User: The target is antibiotic biosynthesis monooxygenase from Pseudomonadota.

Target sequence: MIAVIATITLREHSRDAFLQRMKQLVPLVLEEEGCIEYGPYIDIDAPAGKFDQDANSVIMIERWESEAHLQAHSVAAHMQAYRQDVACWVVSVSLRVLEQA

Starting nanobody, numbered sequentially: QVQLVESGGGLVQAGGSLRLSCAASGFTFGILETGWYRQAPGKEREFVAAISEVDGSTYYADSVKGRFTISRDNAKNTVYLQMNSLKPEDTAVYYCAVDAWERGPHLIFRIYWGQGTQVTVSS

The two are predicted to dock like this:
Amino acid sequence: MIAVIATITLREHSRDAFLQRMKQLVPLVLEEEGCIEYGPYIDIDAPAGKFDQDANSVIMIERWESEAHLQAHSVAAHMQAYRQDVACWVVSVSLRVLEQA
Amino acid sequence: QVQLVESGGGLVQAGGSLRLSCAASGFTFGILETGWYRQAPGKEREFVAAISEVDGSTYYADSVKGRFTISRDNAKNTVYLQMNSLKPEDTAVYYCAVDAWERGPHLIFRIYWGQGTQVTVSS
């Protein structure tokens, strides 16, 4: 079982559109073999300075049964379609693949 | 330094053809996919076509299937978009985009964009 943290950096003013497209993607990913958890998160609304915040980021929190399942996910047709649709909003994605300590 | 140079845009009559080129240079890390996007005035940039650098698979937006063909010349590190049966609705600035990965303290994927080339299709 592995965990994935993907930090998606978005162009200014693109996050709402990106999240709307993500709502269509998430159900498809949850149907993939080996997908345990998959969803987008944003920083909570909190007083200034209490927590780090970035209005132009979305963090994916994922869990997969194995690295092989994650690899199959990366080449799935719905992931290809998603990447094409969001390319105009996404600046970069920082990916970390983690095991339980 | 990374550079994407687009060429081949211009003015063409409906039913005509154009061939766009995207020459990539300066990449010191892995290219995963090269694609074409377009943006008409007042609209969001939209996907047109892409080719995978890994296995050569091609992908097309429904609005261009059967009319546009994407291809790659590996020797020249250049991706082409052949646009046939052009319609006024195809009028837009066409952008080349490269999806690449790089290694740092962790894995980073970035999208690199060209400057755009104007395609105008008159009736």
């Amino acid at each position: 079982m592995i965990a994935v943290i993907a930090t998606i950096t978005l162009r200014e003013h693109s996050r709402d559109a990106f999240l709307q497209r993500m709502k269509q993607l998430v159900p498809l990913v949850l149907e993939e073999e080996g997908c345990i958890e998959y969803g987008p998160y944003i920083d909570i609304d909190a007083p200034a300075g209490k927590f780090d915040q970035d209005a132009n980021s979305v963090i994916m929190i994922e869990r997969w049964e194995s690295e092989a399942h994650l690899q199959a996910h990366s080449v799935a047709a719905h992931m290809q379609a998603y990447r094409q649709d969001v390319a105009c909003w996404v600046v970069s994605v920082s990916l970390r693949v983690l095991e339980q300590a | 330094q990374v550079q994407l140079v687009e060429s081949g845009g211009g003015l063409v009559q409906a039913g005509g053809s154009l061939r766009l080129s995207c020459a990539a240079s300066g990449f010191t890390f892995g290219i995963l996919e090269t694609g074409w996007y377009r943006q008409a005035p007042g609209k969001e940039r939209e996907f047109v076509a892409a080719i995978s650098e890994v296995d050569g698979s091609t992908y097309y937006a429904d609005s261009v299937k059967g009319r546009f063909t994407i291809s790659r010349d590996n020797a020249k590190n250049t991706v082409y978009l052949q646009m046939n049966s052009l319609k006024p609705e195809d009028t837009a600035v066409y952008y080349c985009a490269v999806d690449a990965w790089e290694r740092g303290p962790h894995l980073i994927f970035r999208i690199y964009w060209g400057q755009g080339t104007q395609v105008t299709v008159s009736s």

Model: All structures and binding changes here are computed predictions, unconfirmed by measurement.

User: In the nanobody, S52 in CDR2 has no steady target contact, while H106 in CDR3 hydrogen-bonds to target S94 and packs against S94 and R96. S52->K with H106->D: good idea or bad idea for binding?

Model: Bad idea; predicted binding drops, so the starting design remains the baseline. The model cannot place this variant reliably, and either replacement could be responsible.

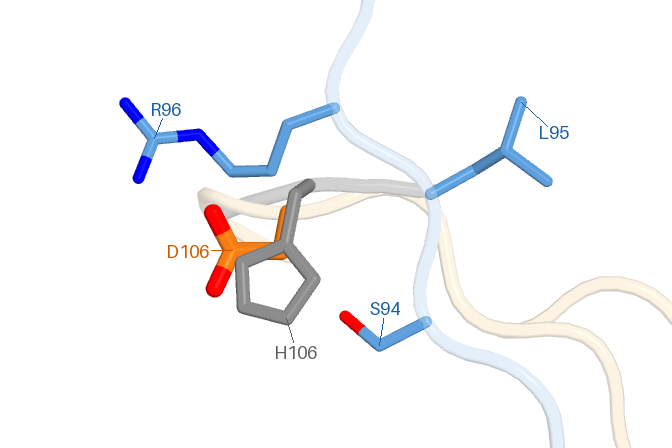
H106->D beside target S94, L95 and R96, with the old side chain gray, the new one orange and target residues blue. The close-ups each come from a single predicted structure, whose polar contacts are dashed; the text follows the consensus of the predictions, so the two can differ.

User: Y59 in CDR2 rests on target Q80, and I111 in CDR3 on target A87. Say what Y59->T with I111->R does to the interaction.

Model: It loosens the predicted interaction greatly, leaving no dependable pose. Arginine may suit the small, nonpolar A87 poorly, though losing the tyrosine could also matter.

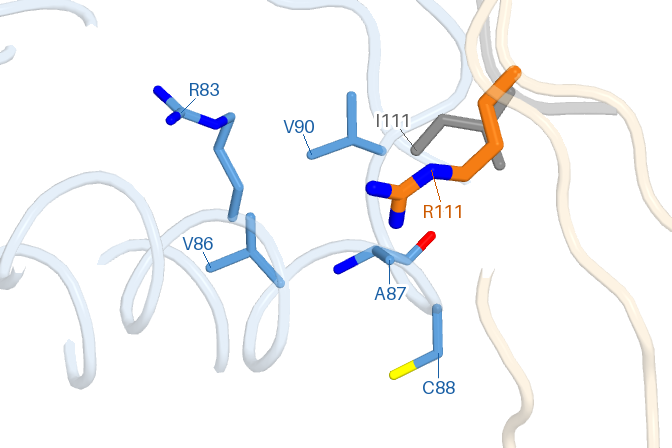
I111->R laid onto the baseline pose, near target R83, V86, A87, C88 and V90.

User: F29 in CDR1 has no steady contact, D99 in CDR3 grazes target R83, and H106 meets target S94 and R96. Can F29->S, D99->E and H106->D together out-bind the baseline?

Model: Yes, the prediction says they can, and this becomes the baseline. S29 makes no steady contact and E99 still grazes R83. D106 keeps the S94 hydrogen bond and adds a salt bridge to R96. That charge pairing plausibly helps, but H106->D also appears in the weaker first design, so the accompanying replacements matter.

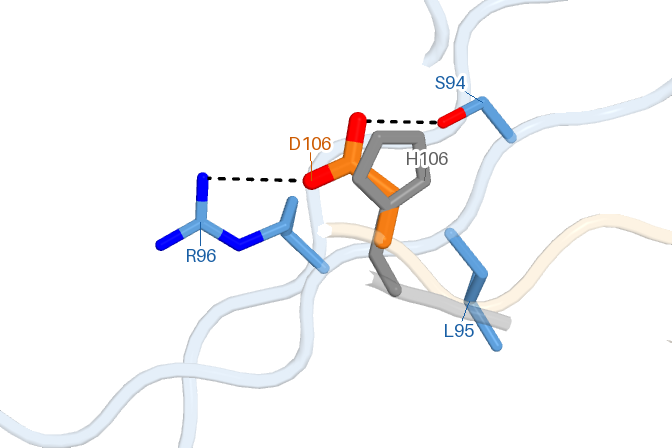
H106->D with target S94, L95 and R96.

User: In CDR3, L107 and F109 form backbone hydrogen bonds with target L95 and V93 respectively, and both pack against L95. Y59 rests on target Q80. Y59->V, L107->W and F109->I: good idea or bad?

Model: Bad idea; predicted binding falls sharply, with no trustworthy pose. Reshaping the side chains along this target strand may disturb the backbone pairing, though Y59->V could contribute.

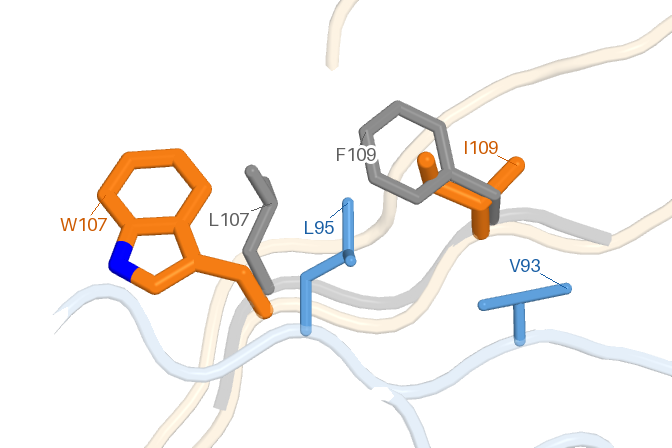
F109->I and L107->W with target V93 and L95.

User: Y59 touches target Q80, and D106 pairs with target S94 and R96. I111 now packs against target A87 and V90 and bonds to the backbone of V91. Say what Y59->R, D106->K and I111->T do.

Model: They loosen the modelled interaction greatly, and no reliable pose emerges. Lysine would put positive charge beside R96, and threonine a hydroxyl on a nonpolar patch. Either could hurt, but neither is tested alone.

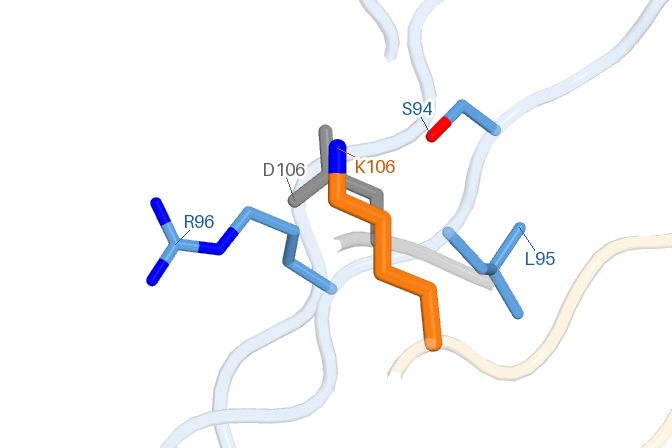
D106->K near target S94, L95 and R96.

User: With Y59 still on target Q80 and I111 on target A87, V90 and V91, can Y59->N with I111->S out-bind the baseline?

Model: No, it is predicted to fall far short, without a settled pose. Both replacements are smaller and more polar, so lost packing is a plausible cause.

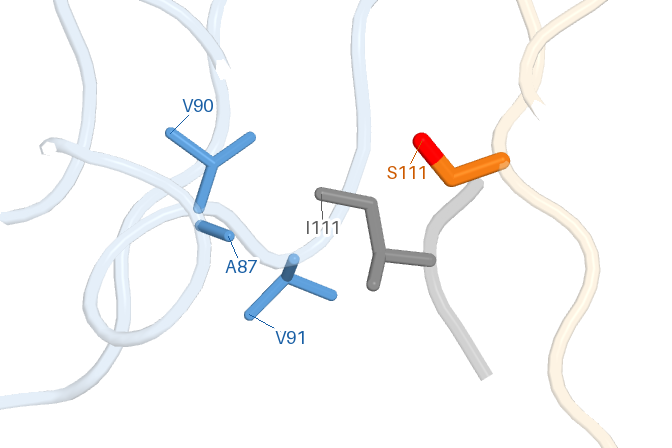
I111->S near target A87, V90 and V91.

User: D106 has its S94 hydrogen bond and R96 salt bridge to the target, while F109 bonds to target V93 and packs against L95. D106->Y with F109->L: good idea or bad?

Model: Bad idea; computed binding drops steeply, and the placement is uncertain. Tyrosine swaps a small acid for a bulky neutral ring beside R96, which may cost more than the conservative change to leucine.

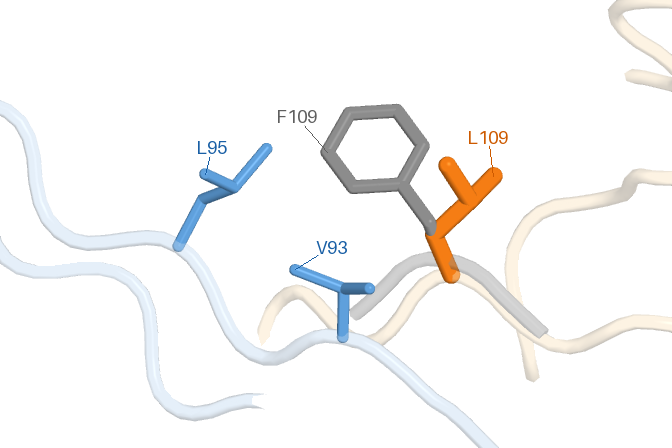
F109->L with target V93 and L95.

User: In CDR1, E33 hydrogen-bonds to target Q80, and T34 has no steady contact. Say what E33->Q with T34->M does.

Model: It tightens the predicted interaction and becomes the baseline. Q33 keeps the Q80 bond, M34 makes no steady contact, and I111 loses its backbone bond to target V91. These contacts don't explain the gain. Methionine may support the nanobody's core, or a neutral amide may be easier to bury than glutamate.

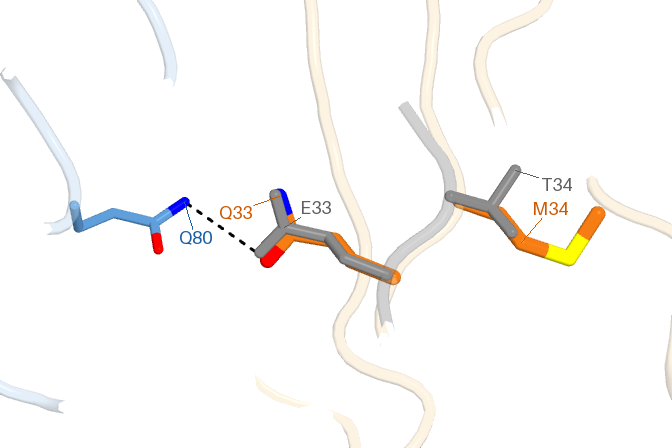
E33->Q and T34->M, with target Q80.

User: Neither L32 in CDR1 nor V54 in CDR2 touches the target steadily. Can L32->E with V54->S out-bind the baseline?

Model: Yes, it can in the prediction, and both replacements carry forward. Neither new residue makes steady contact, and D106 stops packing against target R96. The interface offers no explanation, so the effect may be indirect.

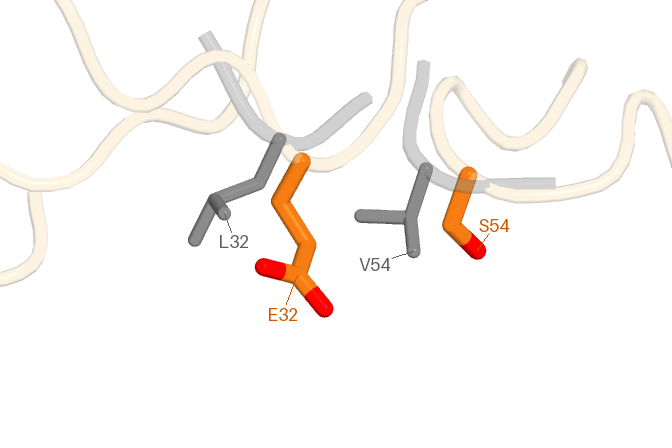
L32->E and V54->S, with no target residue close enough to draw.

User: Y59 rests on target Q80, I108 in CDR3 brushes target S92, V93 and S94, and I111 packs against target A87 and V90. Y59->R, I108->V and I111->A: good idea or bad?

Model: Neither, really. Predicted binding holds about steady, and the baseline stays. R59 packs against target A81 and Q84, hydrogen-bonds to Q84 and forms a salt bridge with D85. The nanobody's Q33 shifts its hydrogen bond from Q80 to Q84, and its framework Y37 bonds to the Q84 backbone. V108 packs against S94, while A111 loses steady contact. The gains on the helix may offset that loss.

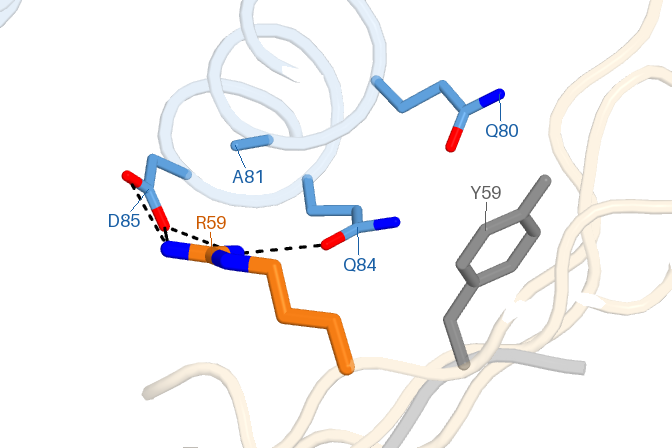
Y59->R with target Q80, A81, Q84 and D85.

User: D106 now only skims target S94, and L107 bonds to the backbone of target L95. Say what D106->V with L107->Y does.

Model: It loosens the predicted interaction. V106 packs against target R96 and Y107 keeps the backbone bond, so the contacts don't explain the drop. Losing the acid near R96, or adding a ring beside L95, may be unfavorable.

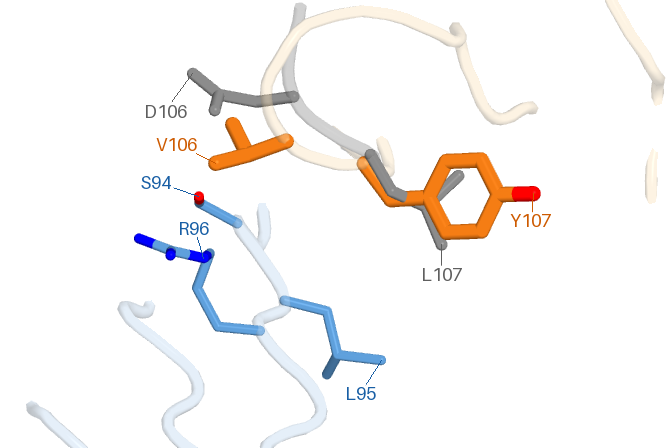
L107->Y and D106->V with target S94, L95 and R96.

User: S54 has no steady contact, I108 brushes target S92 through S94, and F109 packs against target V93 and bonds to its backbone. Can S54->V, I108->T and F109->L out-bind the baseline?

Model: Yes, they are predicted to, making this the baseline. The restored V54 has no steady contact. T108 packs against S94 and hydrogen-bonds to it, L109 keeps the V93 backbone bond without the packing, and I111 regains its bond to target V91. Threonine favors strands and offers serine a polar partner, so it plausibly helps, though the credit cannot be separated. F109->L is evidently tolerated here, which casts suspicion on D106->Y in their earlier pairing.

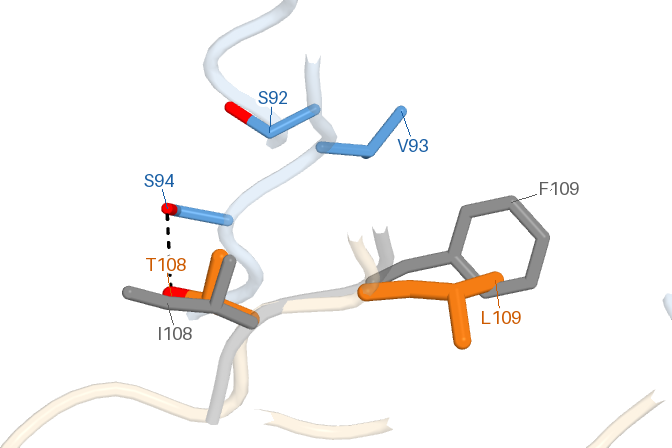
I108->T and F109->L with target S92, V93 and S94.

User: Y59 touches target Q80, L107 packs against and bonds to target L95, and L109 bonds to target V93. Y59->F, L107->P and L109->H: good idea or bad?

Model: Bad idea; predicted binding falls a long way, with no credible pose. Proline lacks an amide hydrogen and restricts the backbone, so it could break the strand pairing. Histidine may also suit the nonpolar V93 poorly.

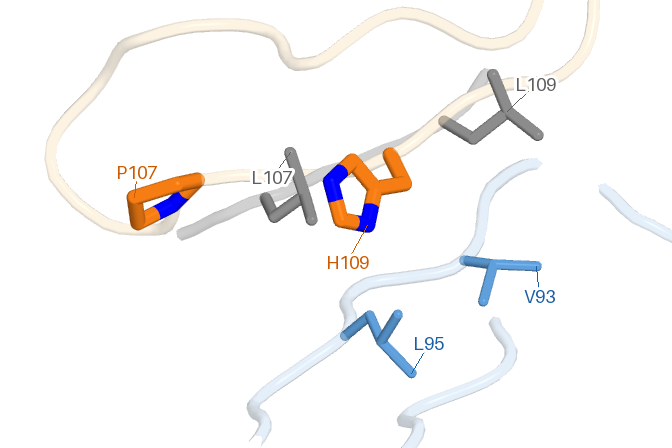
L109->H and L107->P near target V93 and L95.

User: Starting again from Y59 on target Q80 and L109 bonded to target V93, say what Y59->D with L109->F does.

Model: It loosens the computed interaction. D59 hydrogen-bonds to target Q84, and F109 keeps the backbone bond. The nanobody's R45 and W101 gain packing on target C88 and L95 respectively, and D106 recovers its R96 salt bridge. These additions don't explain the drop, though losing the tyrosine's Q80 packing might.

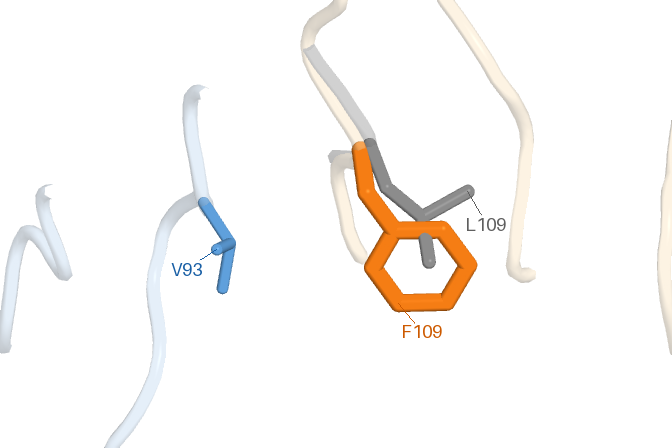
L109->F beside target V93.

User: Y59 lies against target Q80, and L107 has both packing and a backbone bond with target L95. Can Y59->F with L107->K out-bind the baseline?

Model: No, it falls short in the prediction. F59 still packs against Q80, while K107 keeps the backbone bond but loses the packing. A charged side chain probably suits L95 less well than leucine, although the missing tyrosine hydroxyl could matter too.

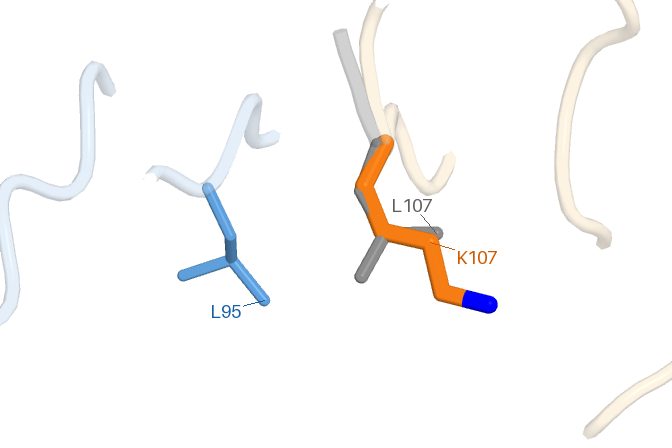
L107->K beside target L95.

User: D106 lightly touches target S94 and R96, and R110 in CDR3 packs against target S92. D106->N with R110->P: good idea or bad?

Model: Bad idea; predicted binding drops sharply. N106 keeps the light contacts, P110 only grazes target V91 and S92, and T108 loses its S94 hydrogen bond. Proline probably distorts the paired strand, and removing the charge at 106 may add to the loss.

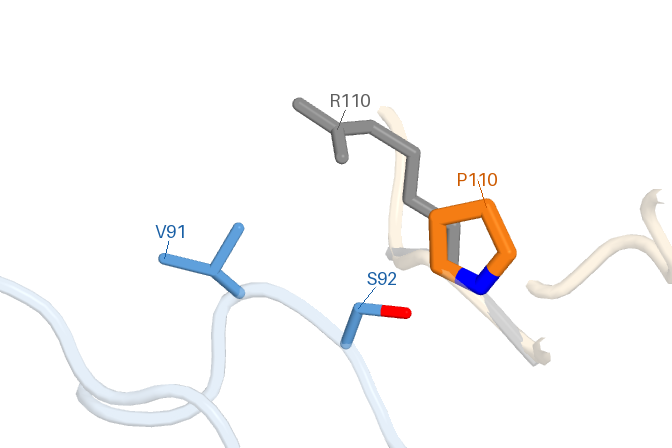
R110->P with target V91 and S92.

User: Which design is best overall?

Model: The one carrying F29->S, L32->E, E33->Q, T34->M, D99->E, H106->D, I108->T and F109->L. It is predicted to bind far better than the start, with a confidently modelled interface.

Final sequence: QVQLVESGGGLVQAGGSLRLSCAASGFTSGIEQMGWYRQAPGKEREFVAAISEVDGSTYYADSVKGRFTISRDNAKNTVYLQMNSLKPEDTAVYYCAVEAWERGPDLTLRIYWGQGTQVTVSS

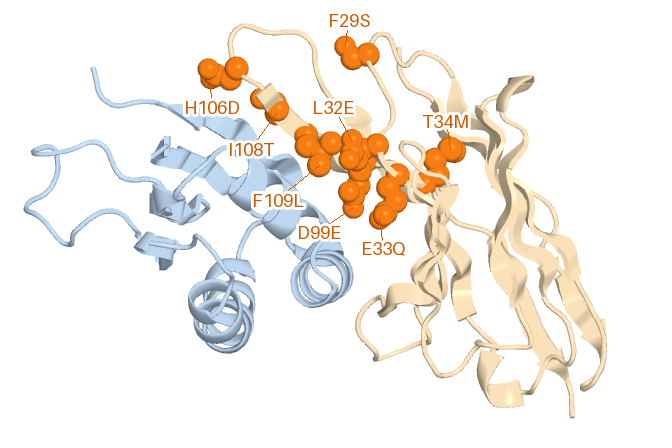
The final complex, with the target pale blue, the nanobody pale orange and side chains that differ from the start as orange spheres.

User: What does this target want from a binder?

Model: The predictions favor a CDR3 that pairs with the target's strand, with nanobody L107, L109 and I111 making backbone bonds to target L95, V93 and V91. They favor leucine at 107 against L95, a nonpolar residue at 109, and isoleucine at 111 over A87 and V90. Between these, T108 offers target S94 a small polar partner and R110 packs against target S92. Aspartate is preferred at 106, near target R96, although its salt bridge comes and goes.

On the target's helix, the favored contacts are aromatic: framework Y37 and W113 on A87, framework F47 on Q84, and CDR2 Y59 on Q80. No design replacing Y59 is predicted to improve, though one with arginine ties.

The predictions argue against proline in the paired strand, bulky or charged residues at 107, polar ones at 111, and losing the acid at 106. Since every design combines replacements, these preferences are inferences.